Biochemist: The target is a bifunctional inhibitor/plant lipid transfer protein/seed storage helical domain-containing protein from Amborella trichopoda.

Target sequence: MAKNVVLFFTLIVLGSSIAQQTPQCQEMQREEMVRDLTPCLSYLTADVNSPDTLCCSGVQNVNAGANSRDMRQSICVCLKEVANGILNLKDDRAAALPGLCGVKLNIPISKSTDCTK

Starting nanobody, numbered sequentially: QVQLVESGGSLVQPGGSLRLSCAASGRPISQLTVGWFRQAPGKEREFVAAISSDGGSTNYADSAKGRFTLSRDNTKNTVYLQMNSLKPDDTAVYYCAANGLERPRRSPPDYQYWGQGTQVTVSS

A model of the two together, with the target as the first chain:
Amino acid sequence: MAKNVVLFFTLIVLGSSIAQQTPQCQEMQREEMVRDLTPCLSYLTADVNSPDTLCCSGVQNVNAGANSRDMRQSICVCLKEVANGILNLKDDRAAALPGLCGVKLNIPISKSTDCTK
Amino acid sequence: QVQLVESGGSLVQPGGSLRLSCAASGRPISQLTVGWFRQAPGKEREFVAAISSDGGSTNYADSAKGRFTLSRDNTKNTVYLQMNSLKPDDTAVYYCAANGLERPRRSPPDYQYWGQGTQVTVSS
């Protein structure tokens, strides 16, 4: 690309960058989160009454990535996408899960979360 | 509690066909994604095929494409694996697995419920 074309695109991008960016869930991040939370599915769908050690380790792994506002927003989007991919998810169990695992995850596990806050 | 029972494994000649069944109990298969895995002696358990809870999405290993077909019968709470053009390399214990995710998964750790396995032997 010629230098003049790059300068033109730069001005357009700068004008667009004033707008807030929408948080996104990257495919690799989503796949890792699915793997981390798979041991929780039995609890989340009411097949068992409490999360087991593998489930809680997975919740801890999700929380370990939540160390900035940008990461918390992307994790929120990912949690929303993963939750929407769980058949027969029990919302009350999803809300209770971090607490049952002793994890302070300030991001809800929910199909309907507003991830812009 | 979800339980899975495989059946239909047997001895068959090369080029033959078998239909494996995975019967589920404890939850309707309309709420489960079901996968088939196999393990030959001395090898790791490997993905064969998976079908989504609504049957609308299927995923096949390259070794299974064109030869194996998944189907489900919700009234019998059963998933079937139709295996055609069988080869000696298809000899293995076949395992049915299930999870509560909508989309088919290829990795064994993605599945929470496992059957005991059914032996398929392809030999003359």

Structural biologist: All structures and outcomes here are computed predictions, not measurements.

Biochemist: G100Q changes a CDR3 glycine that forms a backbone hydrogen bond with target Leu87. How does this variant compare with the start?

Structural biologist: It is predicted to bind more tightly. Gln100 keeps that bond and adds packing and a hydrogen bond with target Thr45, probably helping by reaching a helix that glycine cannot. The edit carries forward.

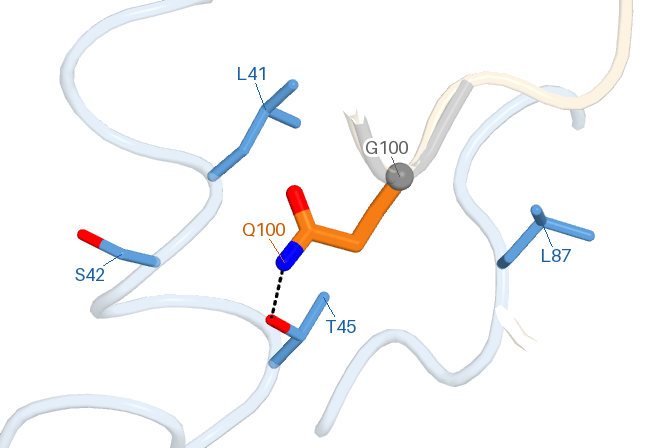
G100Q near target Thr45 and Leu87, with the old side chain gray, the new one orange and target residues blue. The close-ups each come from a single predicted structure, whose polar contacts are dashed; some don't hold up in repeat predictions, and the text doesn't count them.

Biochemist: Take R27T, E102Q and R105D together. Arg27 in CDR1 hydrogen-bonds to target Thr45's backbone. In CDR3, Glu102 lies against target Gly85 and Leu87, and Arg105 forms a salt bridge with target Glu31. Better, worse or the same?

Structural biologist: Much worse, by prediction. Gln102 keeps its contacts and adds a hydrogen bond to target Asn84's backbone, but Thr27 and Asp105 find no lasting partners. Losing both arginine interactions may explain it, though the edits aren't separated.

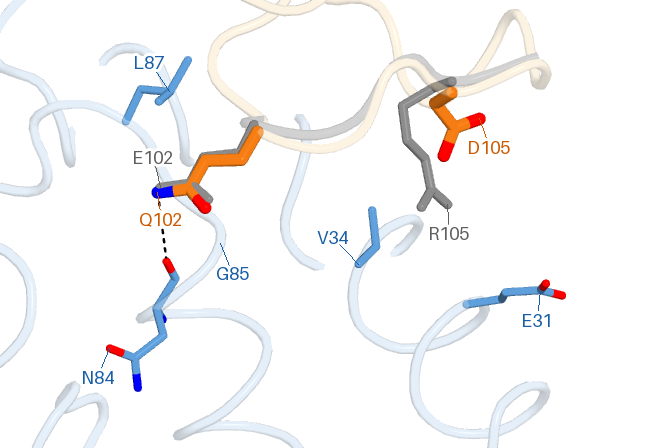
E102Q and R105D with target Glu31, Asn84, Gly85 and Leu87.

Biochemist: How would you rate R105T alone, at the arginine paired with target Glu31?

Structural biologist: Most likely harmful to predicted binding. Thr105 makes no consistent contact. Like aspartate, threonine is short and lacks positive charge, which suggests the salt bridge matters. Arg105 stays.

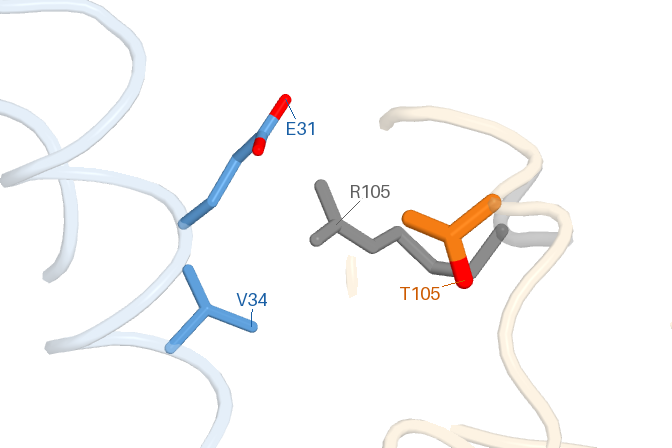
R105T with target Glu31 and Val34.

Biochemist: D110L replaces a CDR3 aspartate that bridges to target Arg35 and sits near target Glu31. Does it hold on as well as the best design so far?

Structural biologist: Yes, and even better in the prediction, so we keep it. Leu110 packs against Arg35, displacing the binder's Pro109 from that role. Binder Arg103 gains a salt bridge with Glu31, while Leu101 reaches target Val34 and Ser53 reaches target Leu87. Relieving repulsion with Glu31 and adding nonpolar contact plausibly outweigh the lost bridge.

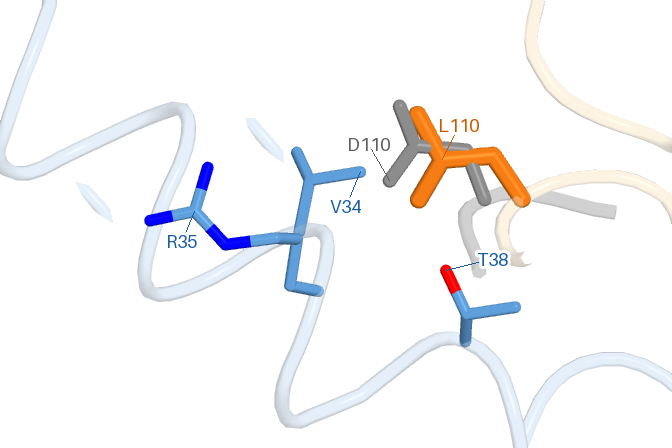
D110L beside target Val34, Arg35 and Thr38.

Biochemist: Which way do N99D, L101H and L110Y shift affinity? In CDR3, Asn99 has no regular contact, Leu101 rests on target Val34 and Leu41, and Leu110 on target Arg35.

Structural biologist: Sharply downward, the prediction says. The variant has no reliable docked arrangement, so its contacts can't be read. More polar rings may suit these leucine sites poorly, but no single edit can be blamed.

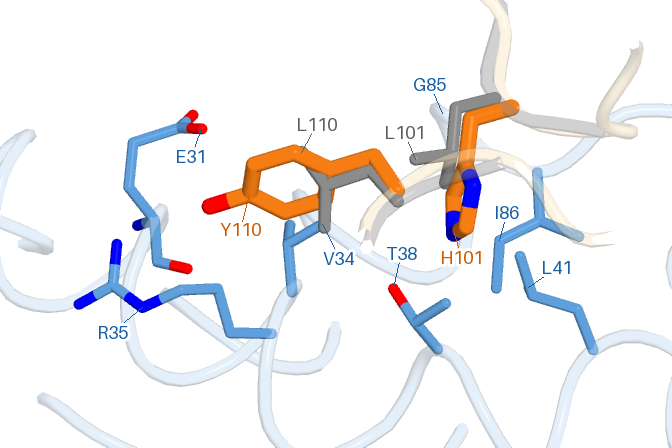
L110Y and L101H laid onto the earlier design's pose, near target Val34, Arg35 and Leu41.

Biochemist: Ser107 in CDR3 currently has no stable target contact. Would S107P give a firmer hold?

Structural biologist: No, the modelled hold is about as firm as before. Pro107 also stays clear of the target, which may explain the tolerance, although Arg105 gains packing on target Val34. Serine remains.

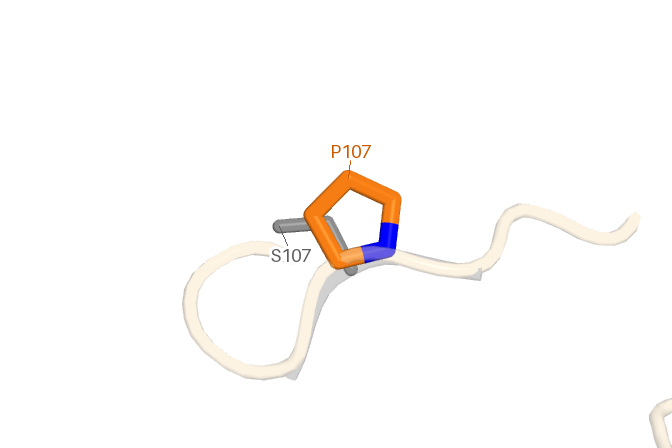
S107P, with no target residue close enough to draw.

Biochemist: Leu32 in CDR1 only grazes target Leu87. Describe how L32Y binds compared with the best design so far.

Structural biologist: About equally well, by prediction. Tyr32 brushes target Asp47 and Leu87. Binder Arg27 trades its Thr45 hydrogen bond for a salt bridge with Asp47, while binder Gln31 loses its hold on target Asn88. These changes may cancel, and the variant isn't retained.

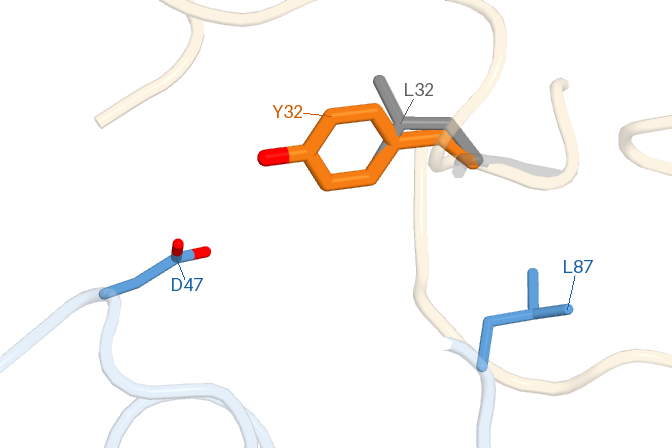
L32Y with target Asp47 and Leu87.

Biochemist: Now combine Q31D, L32Y and N99T. Binder Gln31 packs and hydrogen-bonds with target Asn88, Leu32 skims target Leu87, and Asn99 has no consistent partner. Better, worse or the same?

Structural biologist: Predicted to be better, and all three carry forward. Each touches only lightly: Asp31 at Leu87 and Asn88, Tyr32 at Leu87, and Thr99 at target Leu41 and Leu87. Arg27 again switches to target Asp47, and Leu110 adds packing on target Val34. The benefit may be indirect. L32Y alone was neutral, but I can't credit any one edit.

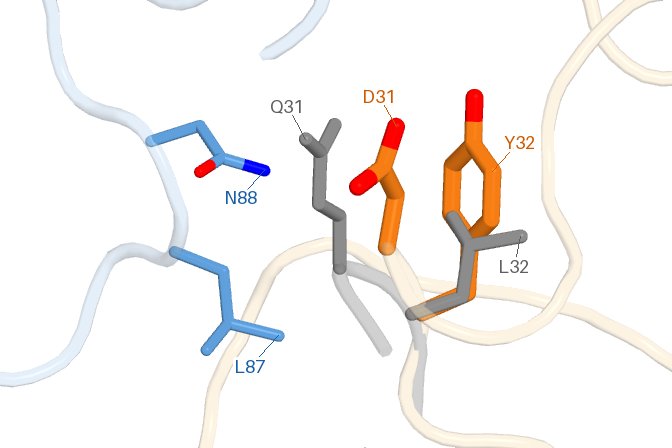
Q31D and L32Y near target Leu87 and Asn88.

Biochemist: Rate Q100W, E102N and P109T together. Gln100 bonds with target Thr45 and Leu87, Glu102 lies on target Gly85 and Leu87, and Pro109 just reaches target Thr38.

Structural biologist: Likely harmful to modelled binding, so they are dropped. Trp100 keeps both hydrogen bonds and adds packing on target Leu41, Leu87 and Asn88. Asn102 and Thr109 preserve their predecessors' contacts. However, Leu110 shifts from target Val34 to Thr38, and binder Gln112 loses a hydrogen bond to target Ser42. The extra packing may come at the cost of the loop's overall fit.

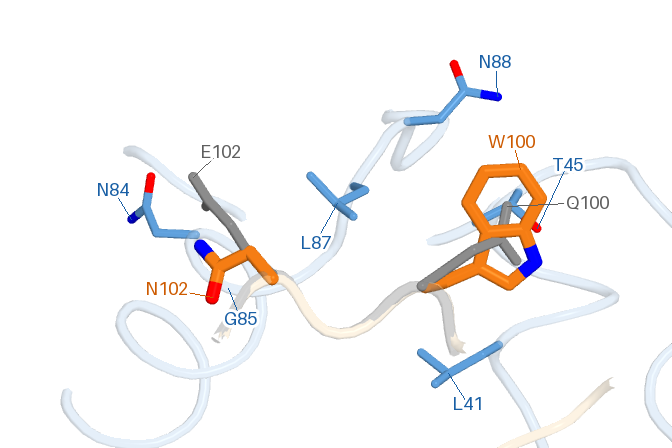
Q100W and E102N with target Leu41, Thr45, Gly85 and Leu87.

Biochemist: With D31E, Q100N and S107G, does the binder hold on as well? Asp31 brushes target Leu87 and Asn88, Gln100 engages target Thr45 and Leu87, and Ser107 has no fixed partner.

Structural biologist: Yes, about as well, as computed. The contacts are essentially unchanged, and the shorter amide of Asn100 still reaches Thr45, apparently doing glutamine's job. The best design so far stands.

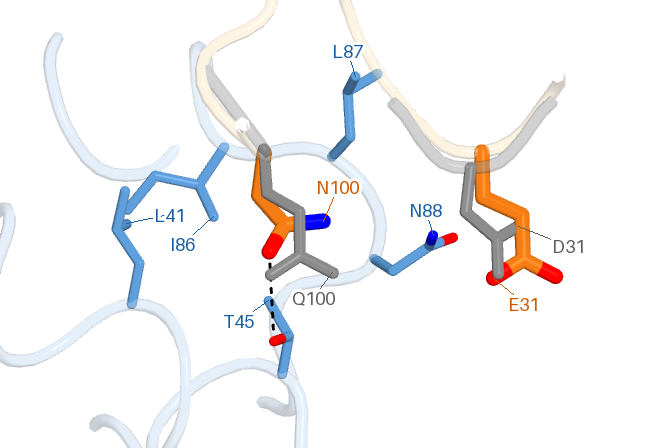
Q100N and D31E with target Thr45, Leu87 and Asn88.

Biochemist: Predict the direction for T99Y, L101Y and Q112W. Thr99 lightly touches target Leu41 and Leu87, and Leu101 packs on target Val34 and Leu41. Gln112, also in CDR3, packs on Leu41 and hydrogen-bonds to target Ser42.

Structural biologist: Predicted affinity drops steeply. Tyr99 presses on Leu41, while Tyr101 leaves it for target Val82, Gly85 and Ile86, keeping Val34. Trp112 moves to target Pro39, and both its position and binder Tyr113 lose their Ser42 hydrogen bonds. Together, the rings probably crowd this helical face.

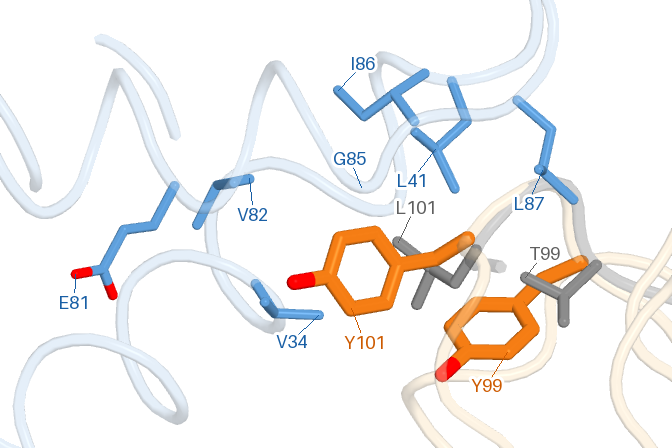
L101Y and T99Y with target Val34, Leu41, Val82, Gly85 and Ile86.

Biochemist: Would P109S, at the proline that grazes target Thr38, tighten the grip?

Structural biologist: No, the expected grip is much the same. Ser109 grazes Thr38 too, so this position seems peripheral. Proline stays.

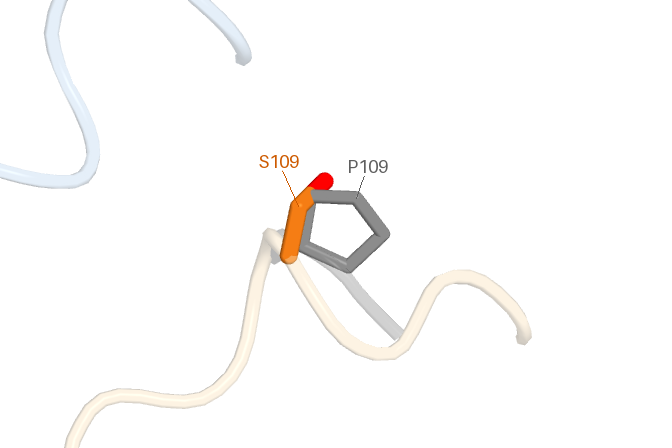
P109S, with no target residue near enough to show.

Biochemist: How does T99I compare with the best design so far? The threonine sits at the fringe of target Leu41 and Leu87.

Structural biologist: It is predicted to bind more weakly. Ile99 packs on Leu41, but Leu101 slides from target Val34 to Ile86 and Glu102 loses its packing on target Gly85, though Arg105 picks up Val34. As may happen with tyrosine here, a larger side chain seems to displace its neighbours. Thr99 stays.

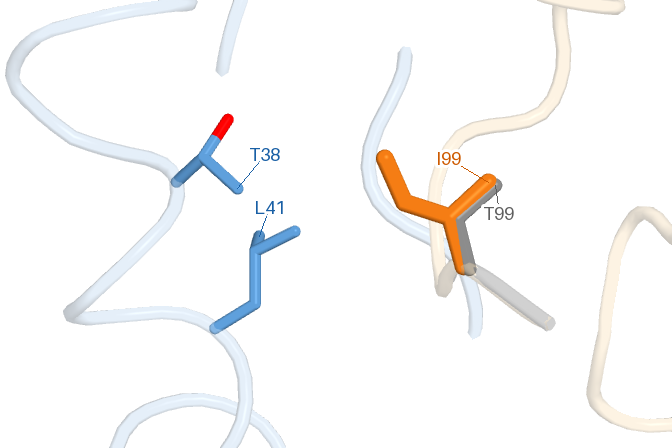
T99I beside target Thr38 and Leu41.

Biochemist: Are T33F, L110T and Q112L better, worse or the same? Thr33 in CDR1 skims target Leu87, Leu110 covers target Val34 and Arg35, and Gln112 engages target Leu41 and Ser42.

Structural biologist: Far worse in the prediction. Phe33 still only skims Leu87, and Thr110 makes just glancing contacts. Leu112 packs on target Thr38, Leu41 and Ser42, but its side chain cannot hydrogen-bond, and Tyr113 loses its Ser42 bond too. Those combined losses probably outweigh a new hydrogen bond from Gln100 to target Asp47.

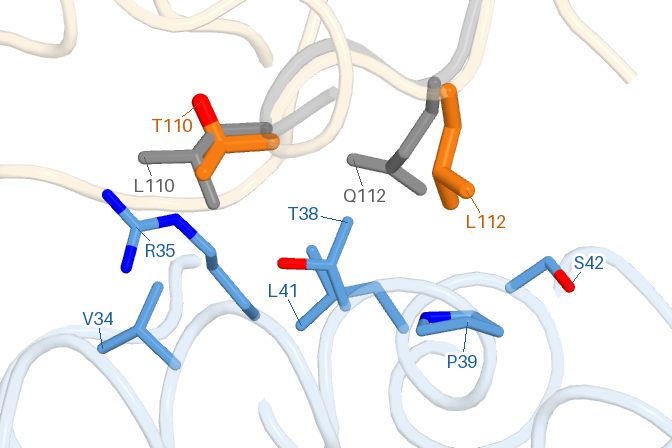
Q112L and L110T with target Val34, Arg35, Thr38, Leu41 and Ser42.

Biochemist: Rate D31A, where the binder's aspartate lightly touches target Leu87 and Asn88.

Structural biologist: Most likely neutral for predicted binding, and it isn't adopted. Ala31 makes the same faint contacts, suggesting that aspartate's charge contributes little.

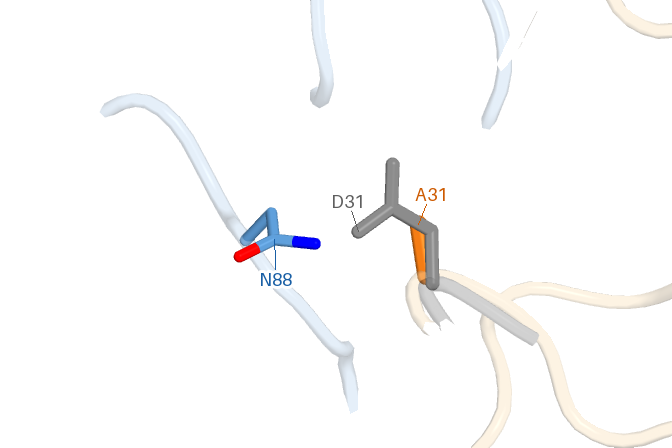
D31A near target Asn88.

Biochemist: Which design is best overall?

Structural biologist: The one carrying Q31D, L32Y, N99T, G100Q and D110L. It is predicted to bind far better than the start, with a confidently modelled interface.

Final sequence: QVQLVESGGSLVQPGGSLRLSCAASGRPISDYTVGWFRQAPGKEREFVAAISSDGGSTNYADSAKGRFTLSRDNTKNTVYLQMNSLKPDDTAVYYCAATQLERPRRSPPLYQYWGQGTQVTVSS

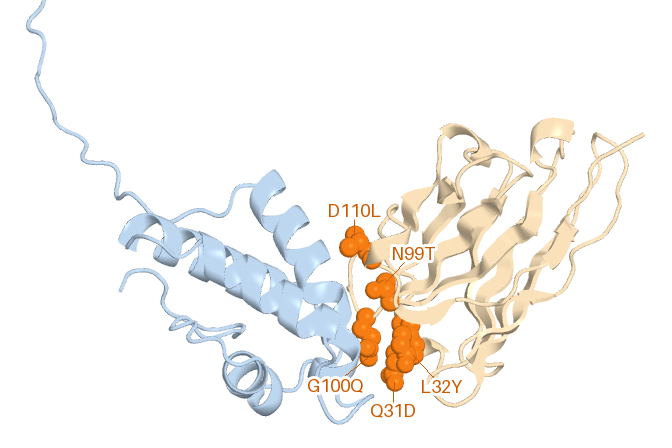
The final complex, with the target pale blue, the binder pale orange and the side chains that differ from the start as orange spheres.

Biochemist: What does this target want from a binder?

Structural biologist: The predictions favor a CDR3 spanning the target's helical face and the loop around Leu87. Binder positions 100 and 102 make backbone hydrogen bonds to target Leu87 and Gly85, and an amide side chain at 100 reaches target Thr45. Leucines suit 101 and 110, covering target Val34, Leu41 and Arg35. Arg105 supplies positive charge for target Glu31, and Arg27 does the same for target Asp47. Gln112 and Tyr113 hydrogen-bond to target Ser42, with Tyr113 also reaching Asp47.

Binder positions 31, 107 and 109 look tolerant. The predictions argue against losing Arg105, putting aspartate at 110, or enlarging Thr99. Rings at 101 and 112, and giving up the Ser42 hydrogen bonds, also look unfavorable, though that evidence comes only from combined edits.